# Nanobody replacements against a Roadblock/LAMTOR2 domain

The binder covers a surface where an acidic loop and neighbouring strands run between helices. The target is a Roadblock/LAMTOR2 domain-containing protein from Anaeromyxobacter, and the binder is a 118-residue nanobody.

Target: MGFREHLQEICRRCDGAVACTLMGMDGIEVDSHVEAEADVDLKSLLIEYSGLFRSAREASETHAAGGLAELSLSTDRILTVARVVNPEYFMVMALAPDGNFGKARYLLRVTAPRLRSEL

Starting binder: QVQLVETGGGLVQAGGSLRLSCATSGFTFKYYAMGWYRQAPGKERELVASITDRGSTDYADSVKGRFTISRDNAKNTISLEMNSLKPDDTAVYYCNIETGLFGSLHNWGQGTQVTVSS

Predicted starting complex, target first:
Amino acid sequence: MGFREHLQEICRRCDGAVACTLMGMDGIEVDSHVEAEADVDLKSLLIEYSGLFRSAREASETHAAGGLAELSLSTDRILTVARVVNPEYFMVMALAPDGNFGKARYLLRVTAPRLRSEL
Amino acid sequence: QVQLVETGGGLVQAGGSLRLSCATSGFTFKYYAMGWYRQAPGKERELVASITDRGSTDYADSVKGRFTISRDNAKNTISLEMNSLKPDDTAVYYCNIETGLFGSLHNWGQGTQVTVSS
């Protein structure tokens, strides 16, 4: 199963999923899957949120809080979860505001080791 | 720096064939889905074929059955076999990373010109 198929499976198994992407810490998107349309400019938003994720990781390391595992962002129109896969790669998932946020976090957590083995 | 170098273009008669090649460097090629794009004069660049990290392919309707994309992870290359060429296939052809959400990298190679005469 390739990266795109893993991202598709996560979205398919999670009510309210909008998109899931695998990102490099270098800012280059490895692959993605779009499950549904969103009312927001999803591409621009996830670029900005990926920058926040990298900044949060740097802050955590600078202040000896350890490695960042997960960052969640909830707004009126979109729910976002980012999860570290390895030192160089992370996932970002977007959901509708009424989406299953808890399951999204779970699915990213259990999928991360499978992607890690392939990176 | 990411580099993308397209070769194999040229002038060919309608019904003819060409094989394009794309040499890549500056990223871990085997992880990335890749695509061939083309841009005809006065038109926007369009995706014509894509291939995932695992080798699954997809094609624009206008080239389906005539074009074949392939990849060689050992050489960090993708290829486009073009058969039954039509004048409408005349364009500059480019390769790039292809993703579902973000599309392609901002930097592009020089491309390779394909000209199909009637």

All structures and binding effects here are computed, not measured, and may be mistaken. Numbering is sequential along each chain and follows no antibody scheme. Each mutant is built on and compared with the template, the best design so far.

## T52→R and E98→H

If T52→R and E98→H are made, the binder is predicted to bind worse. In CDR3, E98 forms a salt bridge and a backbone hydrogen bond with target R4, while T52 in CDR2 has no steady partner. The mutant has no reliable pose, perhaps because it removes an acid and adds a base near that arginine.

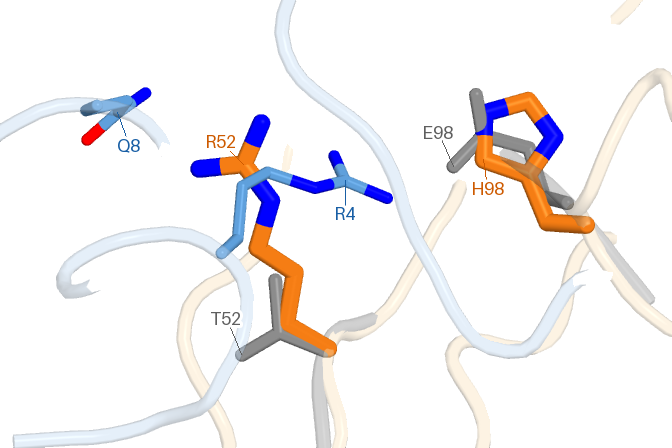
E98→H and T52→R near target R4 and Q8, overlaid on the template pose, with old side chains gray, new ones orange and target residues blue. Each close-up shows one of several predicted models, with close polar atoms joined by dashes; the text goes by what most predictions agree on, which may be fewer bonds.

## R54→M and T99→D

Through R54→M and T99→D, predicted affinity falls sharply. Binder R54 touches target G2 and pairs with E118, and binder T99 rests against target D31. The mutant cannot be placed with confidence; an aspartate beside that acid may be repelled.

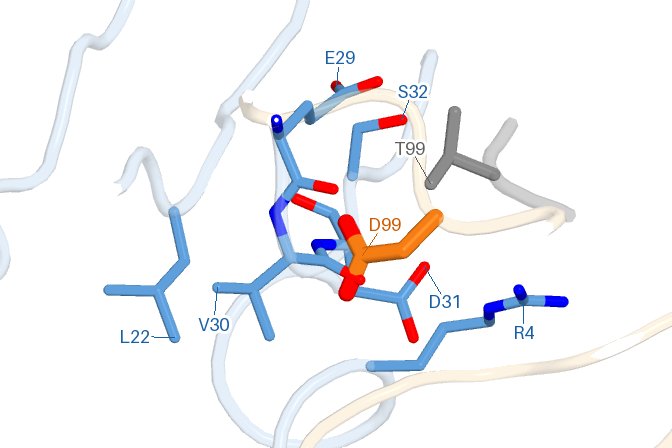
T99→D near target E29, D31 and S32.

## L101→Q and F102→R

With L101→Q and F102→R, the modelled grip is far worse. Binder L101 touches target V34 and makes a backbone hydrogen bond with S32, while F102 lies against target M23, E29, K43 and I47. No dependable pose emerges, and polar side chains probably suit this partly greasy patch poorly.

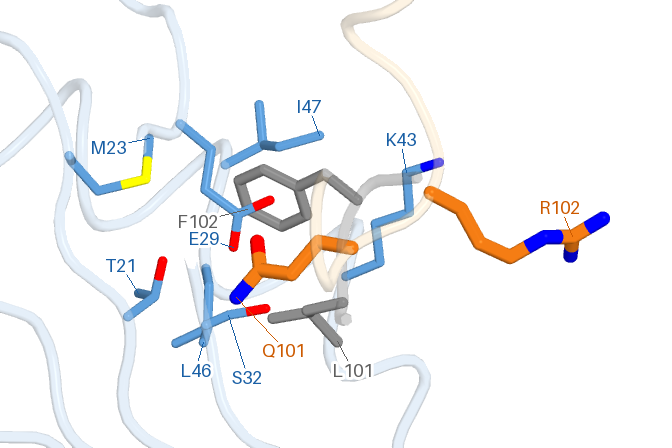
L101→Q and F102→R near target M23, K43 and I47.

## Y31→K and Y32→A

If Y31→K and Y32→A are made, weaker binding is expected. In CDR1, Y31 sits against target F3, Y89 and L119, and Y32 covers target I28, E29 and V30. The mutant's position is uncertain, plausibly because both rings leave largely nonpolar surfaces.

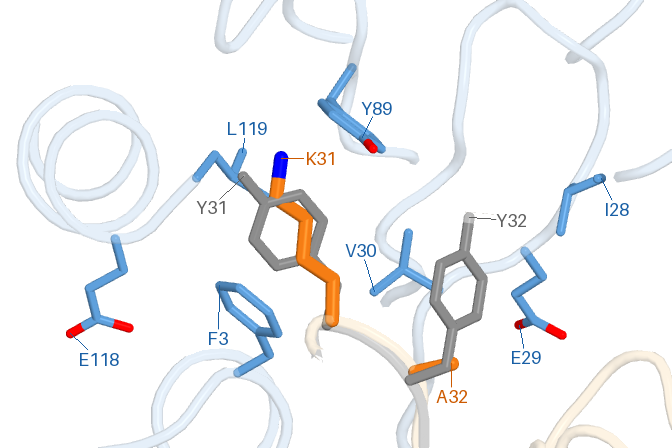
Y31→K and Y32→A near target F3, I28, V30 and Y89.

## D53→N and L101→Y

Through D53→N and L101→Y, computed affinity falls. Binder D53 touches target F3 and lies near the like-charged D31, so an amide should ease repulsion. Tyrosine, however, may be too bulky beside target V34. Without a trustworthy pose, the effects cannot be separated.

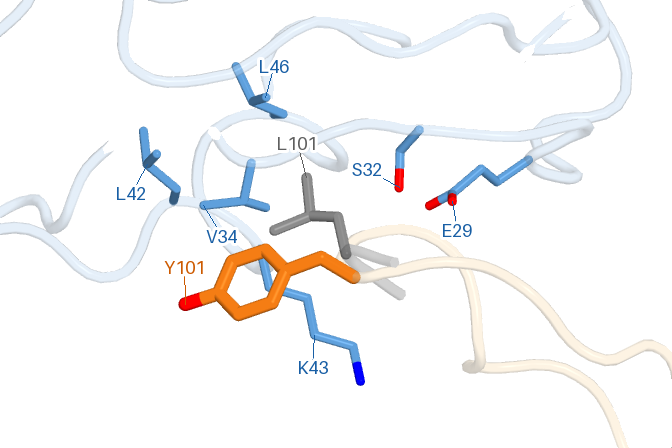
L101→Y near target S32, V34 and L42.

## Y31→V and F102→Y

With Y31→V and F102→Y, the predicted grip is worse. Valine offers less surface to target F3 and Y89, and tyrosine brings a hydroxyl toward target M23 and I47. Either could cost, and the new contacts are unresolved.

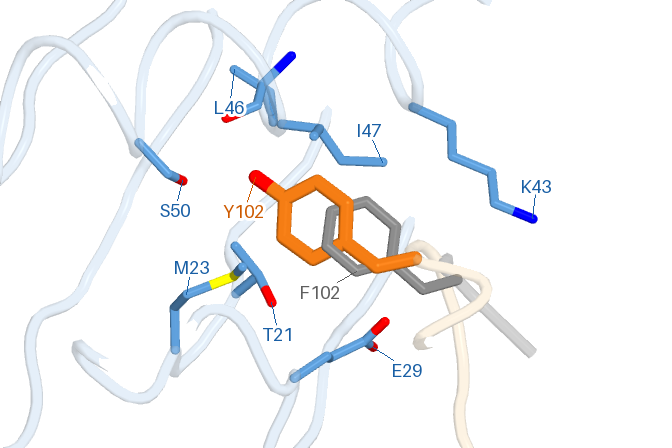
F102→Y near target M23, L46 and I47.

## Y32→Q and D53→S

If Y32→Q and D53→S are made, modelled binding weakens. Serine removes the charge near target D31, but glutamine gives up the ring over target I28 and V30. No firm pose shows which matters more.

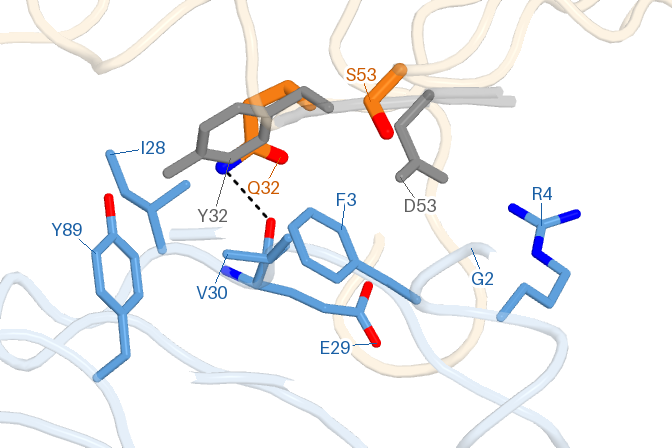
Y32→Q and D53→S near target F3, I28 and V30.

## Y32→F and D53→T

Through Y32→F and D53→T, expected affinity falls. Phenylalanine keeps a ring for target I28 and V30, and threonine is neutral beside target F3, yet the binder finds no convincing position. The template's contacts do not explain this.

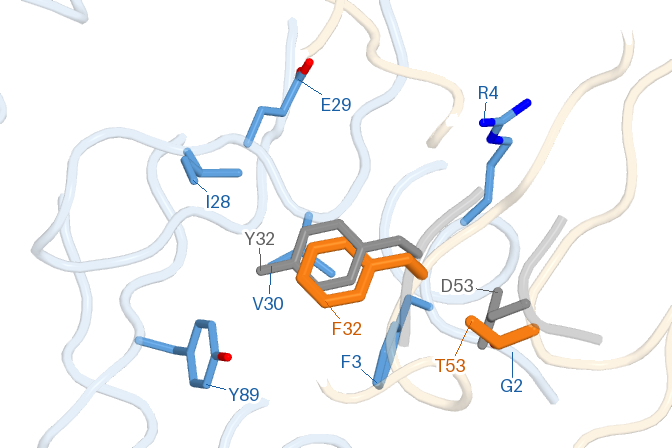
Y32→F and D53→T near target F3, I28 and V30.

## Y31→G and L101→Y

With Y31→G and L101→Y, the computed grip is worse. Glycine leaves no side chain for target F3, Y89 and L119, and tyrosine again adds bulk near target V34. The pose is unreliable, and neither replacement can be singled out.

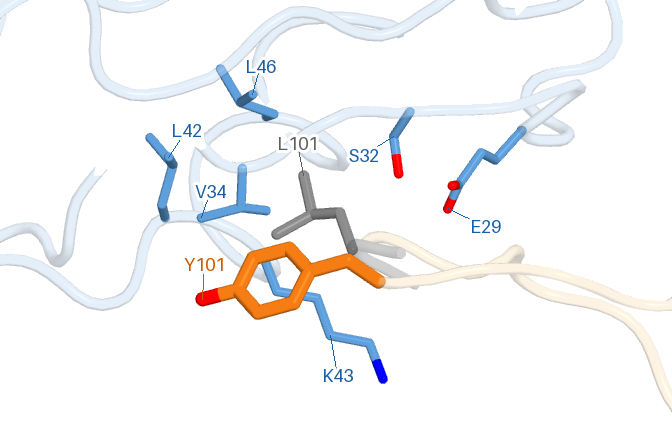
L101→Y near target V34, K43 and L46.

## G100→L and L101→G

If G100→L and L101→G are made, the binder is predicted to bind far better. Binder G100 only grazes target S32, whereas L100 leans on it, and both new residues form backbone hydrogen bonds with target E29. Binder F102 leaves target M23 and gains S32 and V34, and binder A33 pairs backbone to backbone with target V30.

Some contacts go, including the backbone bond from binder E98 to target R4 and the contact of binder T99 with target D31. Moving the leucine one place earlier apparently lets CDR3 settle around target E29. Both replacements enter the template.

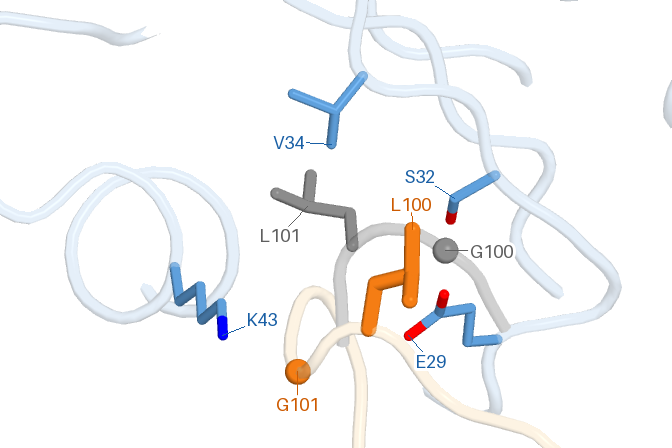
G100→L and L101→G near target E29, S32 and V34.

## Y31→L and F102→H

Through Y31→L and F102→H, predicted affinity falls steeply. Binder F102 now occupies a pocket lined by target A19, T21, V34, L42 and L46, among others. Histidine is probably too polar for it, and leucine may cover target F3 and Y89 less well than tyrosine. No credible pose remains.

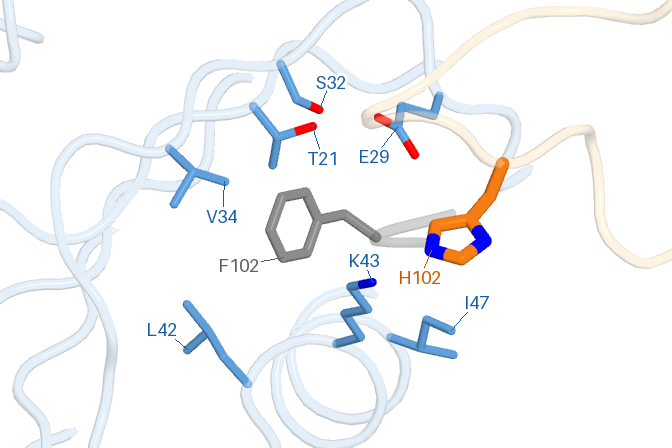
F102→H near target T21, V34 and L42.

## T99→P and F102→N

With T99→P and F102→N, the expected grip is much worse. Binder T99 hydrogen-bonds to target E29, a role proline cannot fill, and asparagine is small and polar for the phenylalanine's pocket. Both are plausible causes, though the mutant's placement is unclear.

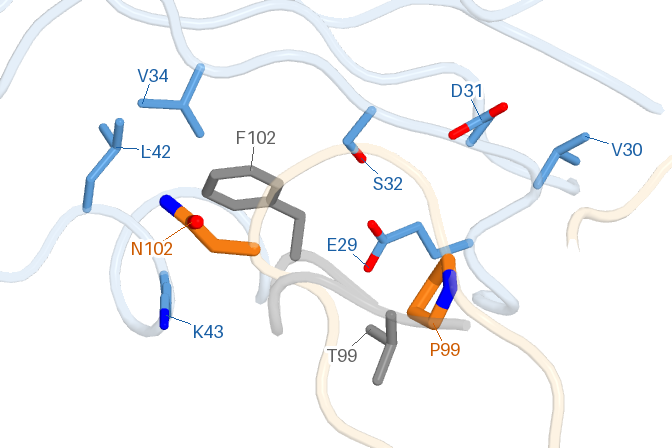
T99→P and F102→N near target E29, V34 and L42.

## Y32→H and L100→G

If Y32→H and L100→G are made, modelled binding is far worse. The pose shifts. Binder H32 keeps target V30 and bonds to the E29 backbone but loses I28, while G100 makes only glancing contacts. The bonds from binder A33 to target V30 and binder T99 to target E29 disappear, and new ones to target R4 and S32 apparently fail to compensate. This suggests that glycine at binder position 101 is not enough alone, although the histidine confounds the comparison.

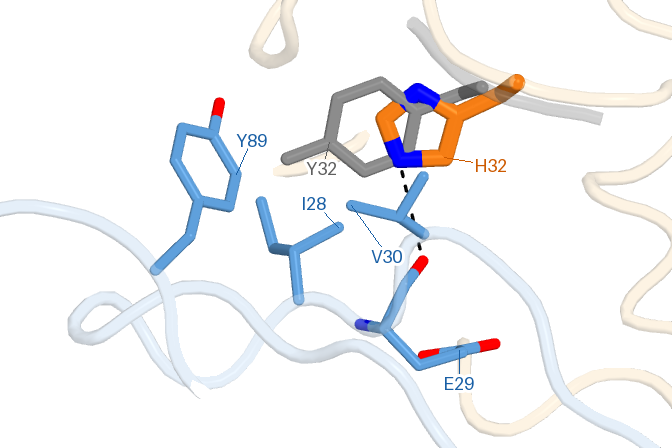
Y32→H near target I28, E29 and V30.

## A33→D and G101→L

Through A33→D and G101→L, computed affinity drops sharply. Binder A33 and G101 bond through their backbones to target V30 and E29, respectively. Aspartate brings charge toward an acidic stretch, and leucine may crowd the rearranged CDR3. There is no settled pose to confirm either idea.

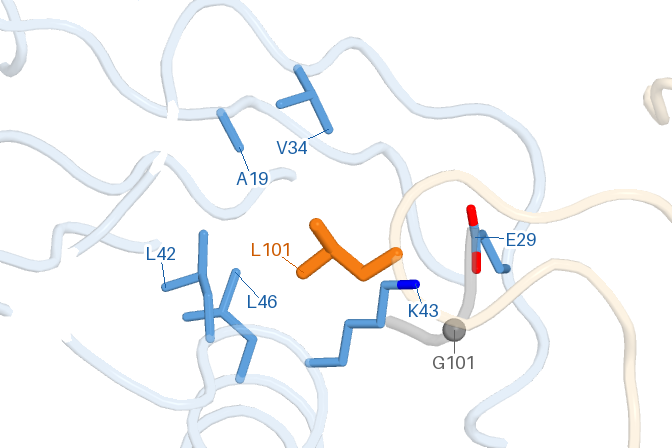
G101→L near target E29, V34 and L42.

## R54→V and E98→Q

With R54→V and E98→Q, the predicted grip is better. Binder V54 keeps the contact with target G2 but gives up the salt bridge to E118. Binder Q98 hydrogen-bonds to target R4 in place of another salt bridge. The contacts do not explain the gain, though exposed ion pairs often contribute little. Both replacements are carried forward.

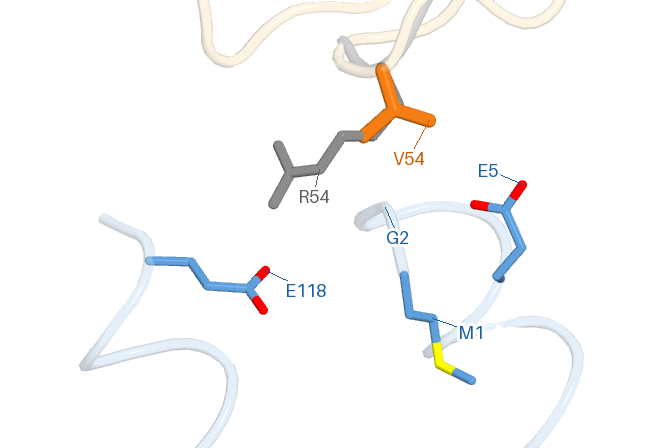
R54→V near target G2, E5 and E118.

## Y32→R and G101→A

If Y32→R and G101→A are made, much weaker binding is expected. Arginine replaces the ring over target I28 and V30, and even a methyl group may disturb the turn where binder G101 bonds to target E29. The mutant's contacts cannot be established.

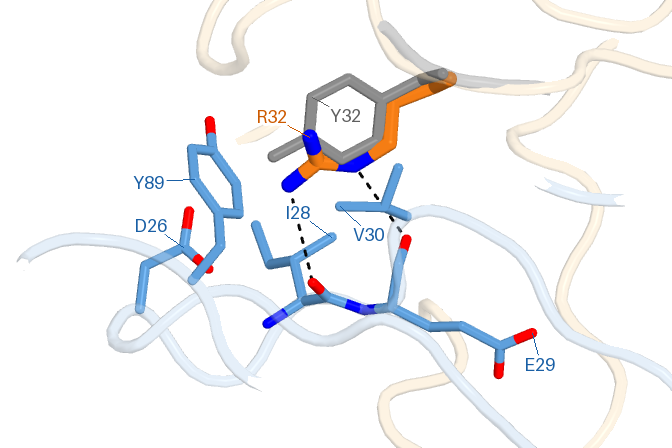
Y32→R near target D26, I28 and V30.

## D53→N and L105→F

Through D53→N and L105→F, modelled affinity rises. Binder N53 still touches target F3 and bonds to its backbone, without the like charge near target D31. Binder F105 takes over the leucine's contact with target I28, and binder S104 gains a hydrogen bond to the target G27 backbone.

Less repulsion and a broader nonpolar surface may both help. D53→N also appears in the weaker mutant with L101→Y, so its value may depend on context. Both replacements join the template.

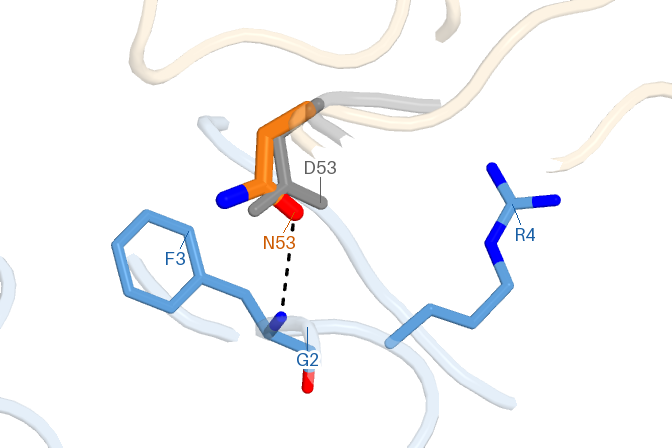
D53→N near target G2, F3 and R4.

## Y32→R and F102→S

With Y32→R and F102→S, the computed grip is far worse. Binder R32 keeps the tyrosine's partners and adds a salt bridge to target D26 and bonds to the target backbone. Binder S102 makes no lasting contact, and binder T99, G101 and G103 lose their hydrogen bonds to target E29. The vacated pocket is the likelier cause, although arginine is never tested alone.

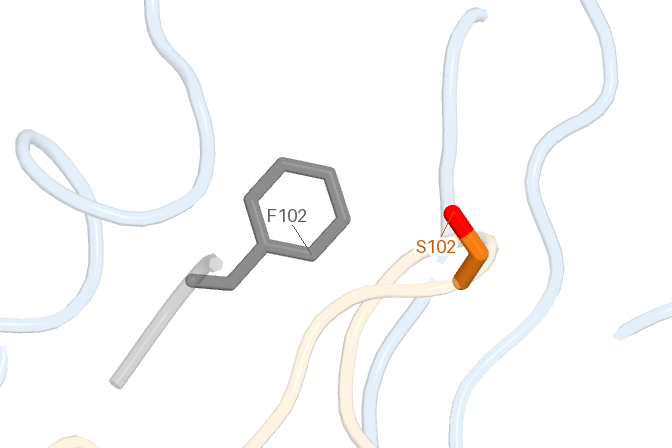
F102→S, with no target residue close enough to be drawn.

## The resulting design

The best design carries D53→N, R54→V, E98→Q, G100→L, L101→G and L105→F. It has a confident modelled interface and is predicted to bind far better than the starting binder.

Final binder: QVQLVETGGGLVQAGGSLRLSCATSGFTFKYYAMGWYRQAPGKERELVASITNVGSTDYADSVKGRFTISRDNAKNTISLEMNSLKPDDTAVYYCNIQTLGFGSFHNWGQGTQVTVSS

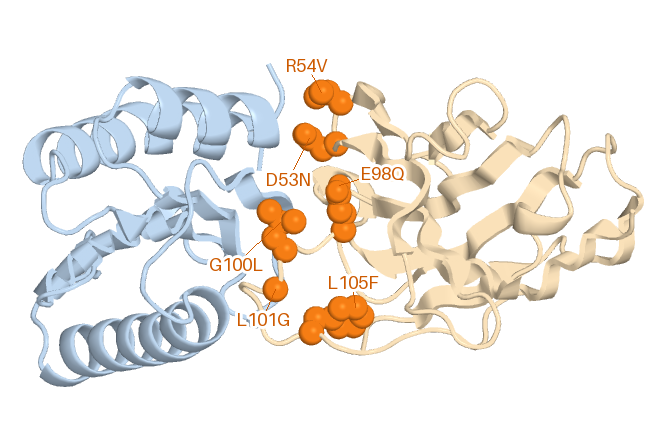
The whole final complex, with the target pale blue, the binder pale orange and side chains that differ from the start as orange spheres.

## What the target wants

Because replacements come in pairs, preferences at single positions are inferences. The predictions favor a CDR3 that surrounds target E29 with hydrogen bonds, from binder T99 and the backbones of L100, G101 and G103. That arrangement goes with leucine at 100, glycine at 101 and phenylalanine at 102, in the pocket by target V34, L42 and L46.

They also favor aromatic cover, with binder Y31 against target F3, Y89 and L119, and binder Y32 and F105 against target I28. Binder A33 pairs with the target V30 backbone. Near the target's N-terminus, neutral binder residues suffice: N53 at F3, V54 at G2 and Q98 at R4.

The predictions argue against polar residues at binder position 102, any side chain at 101 once leucine precedes it, replacing either CDR1 tyrosine, and adding acids near target E29 and D31. An extra salt bridge is not expected to make up for an empty pocket.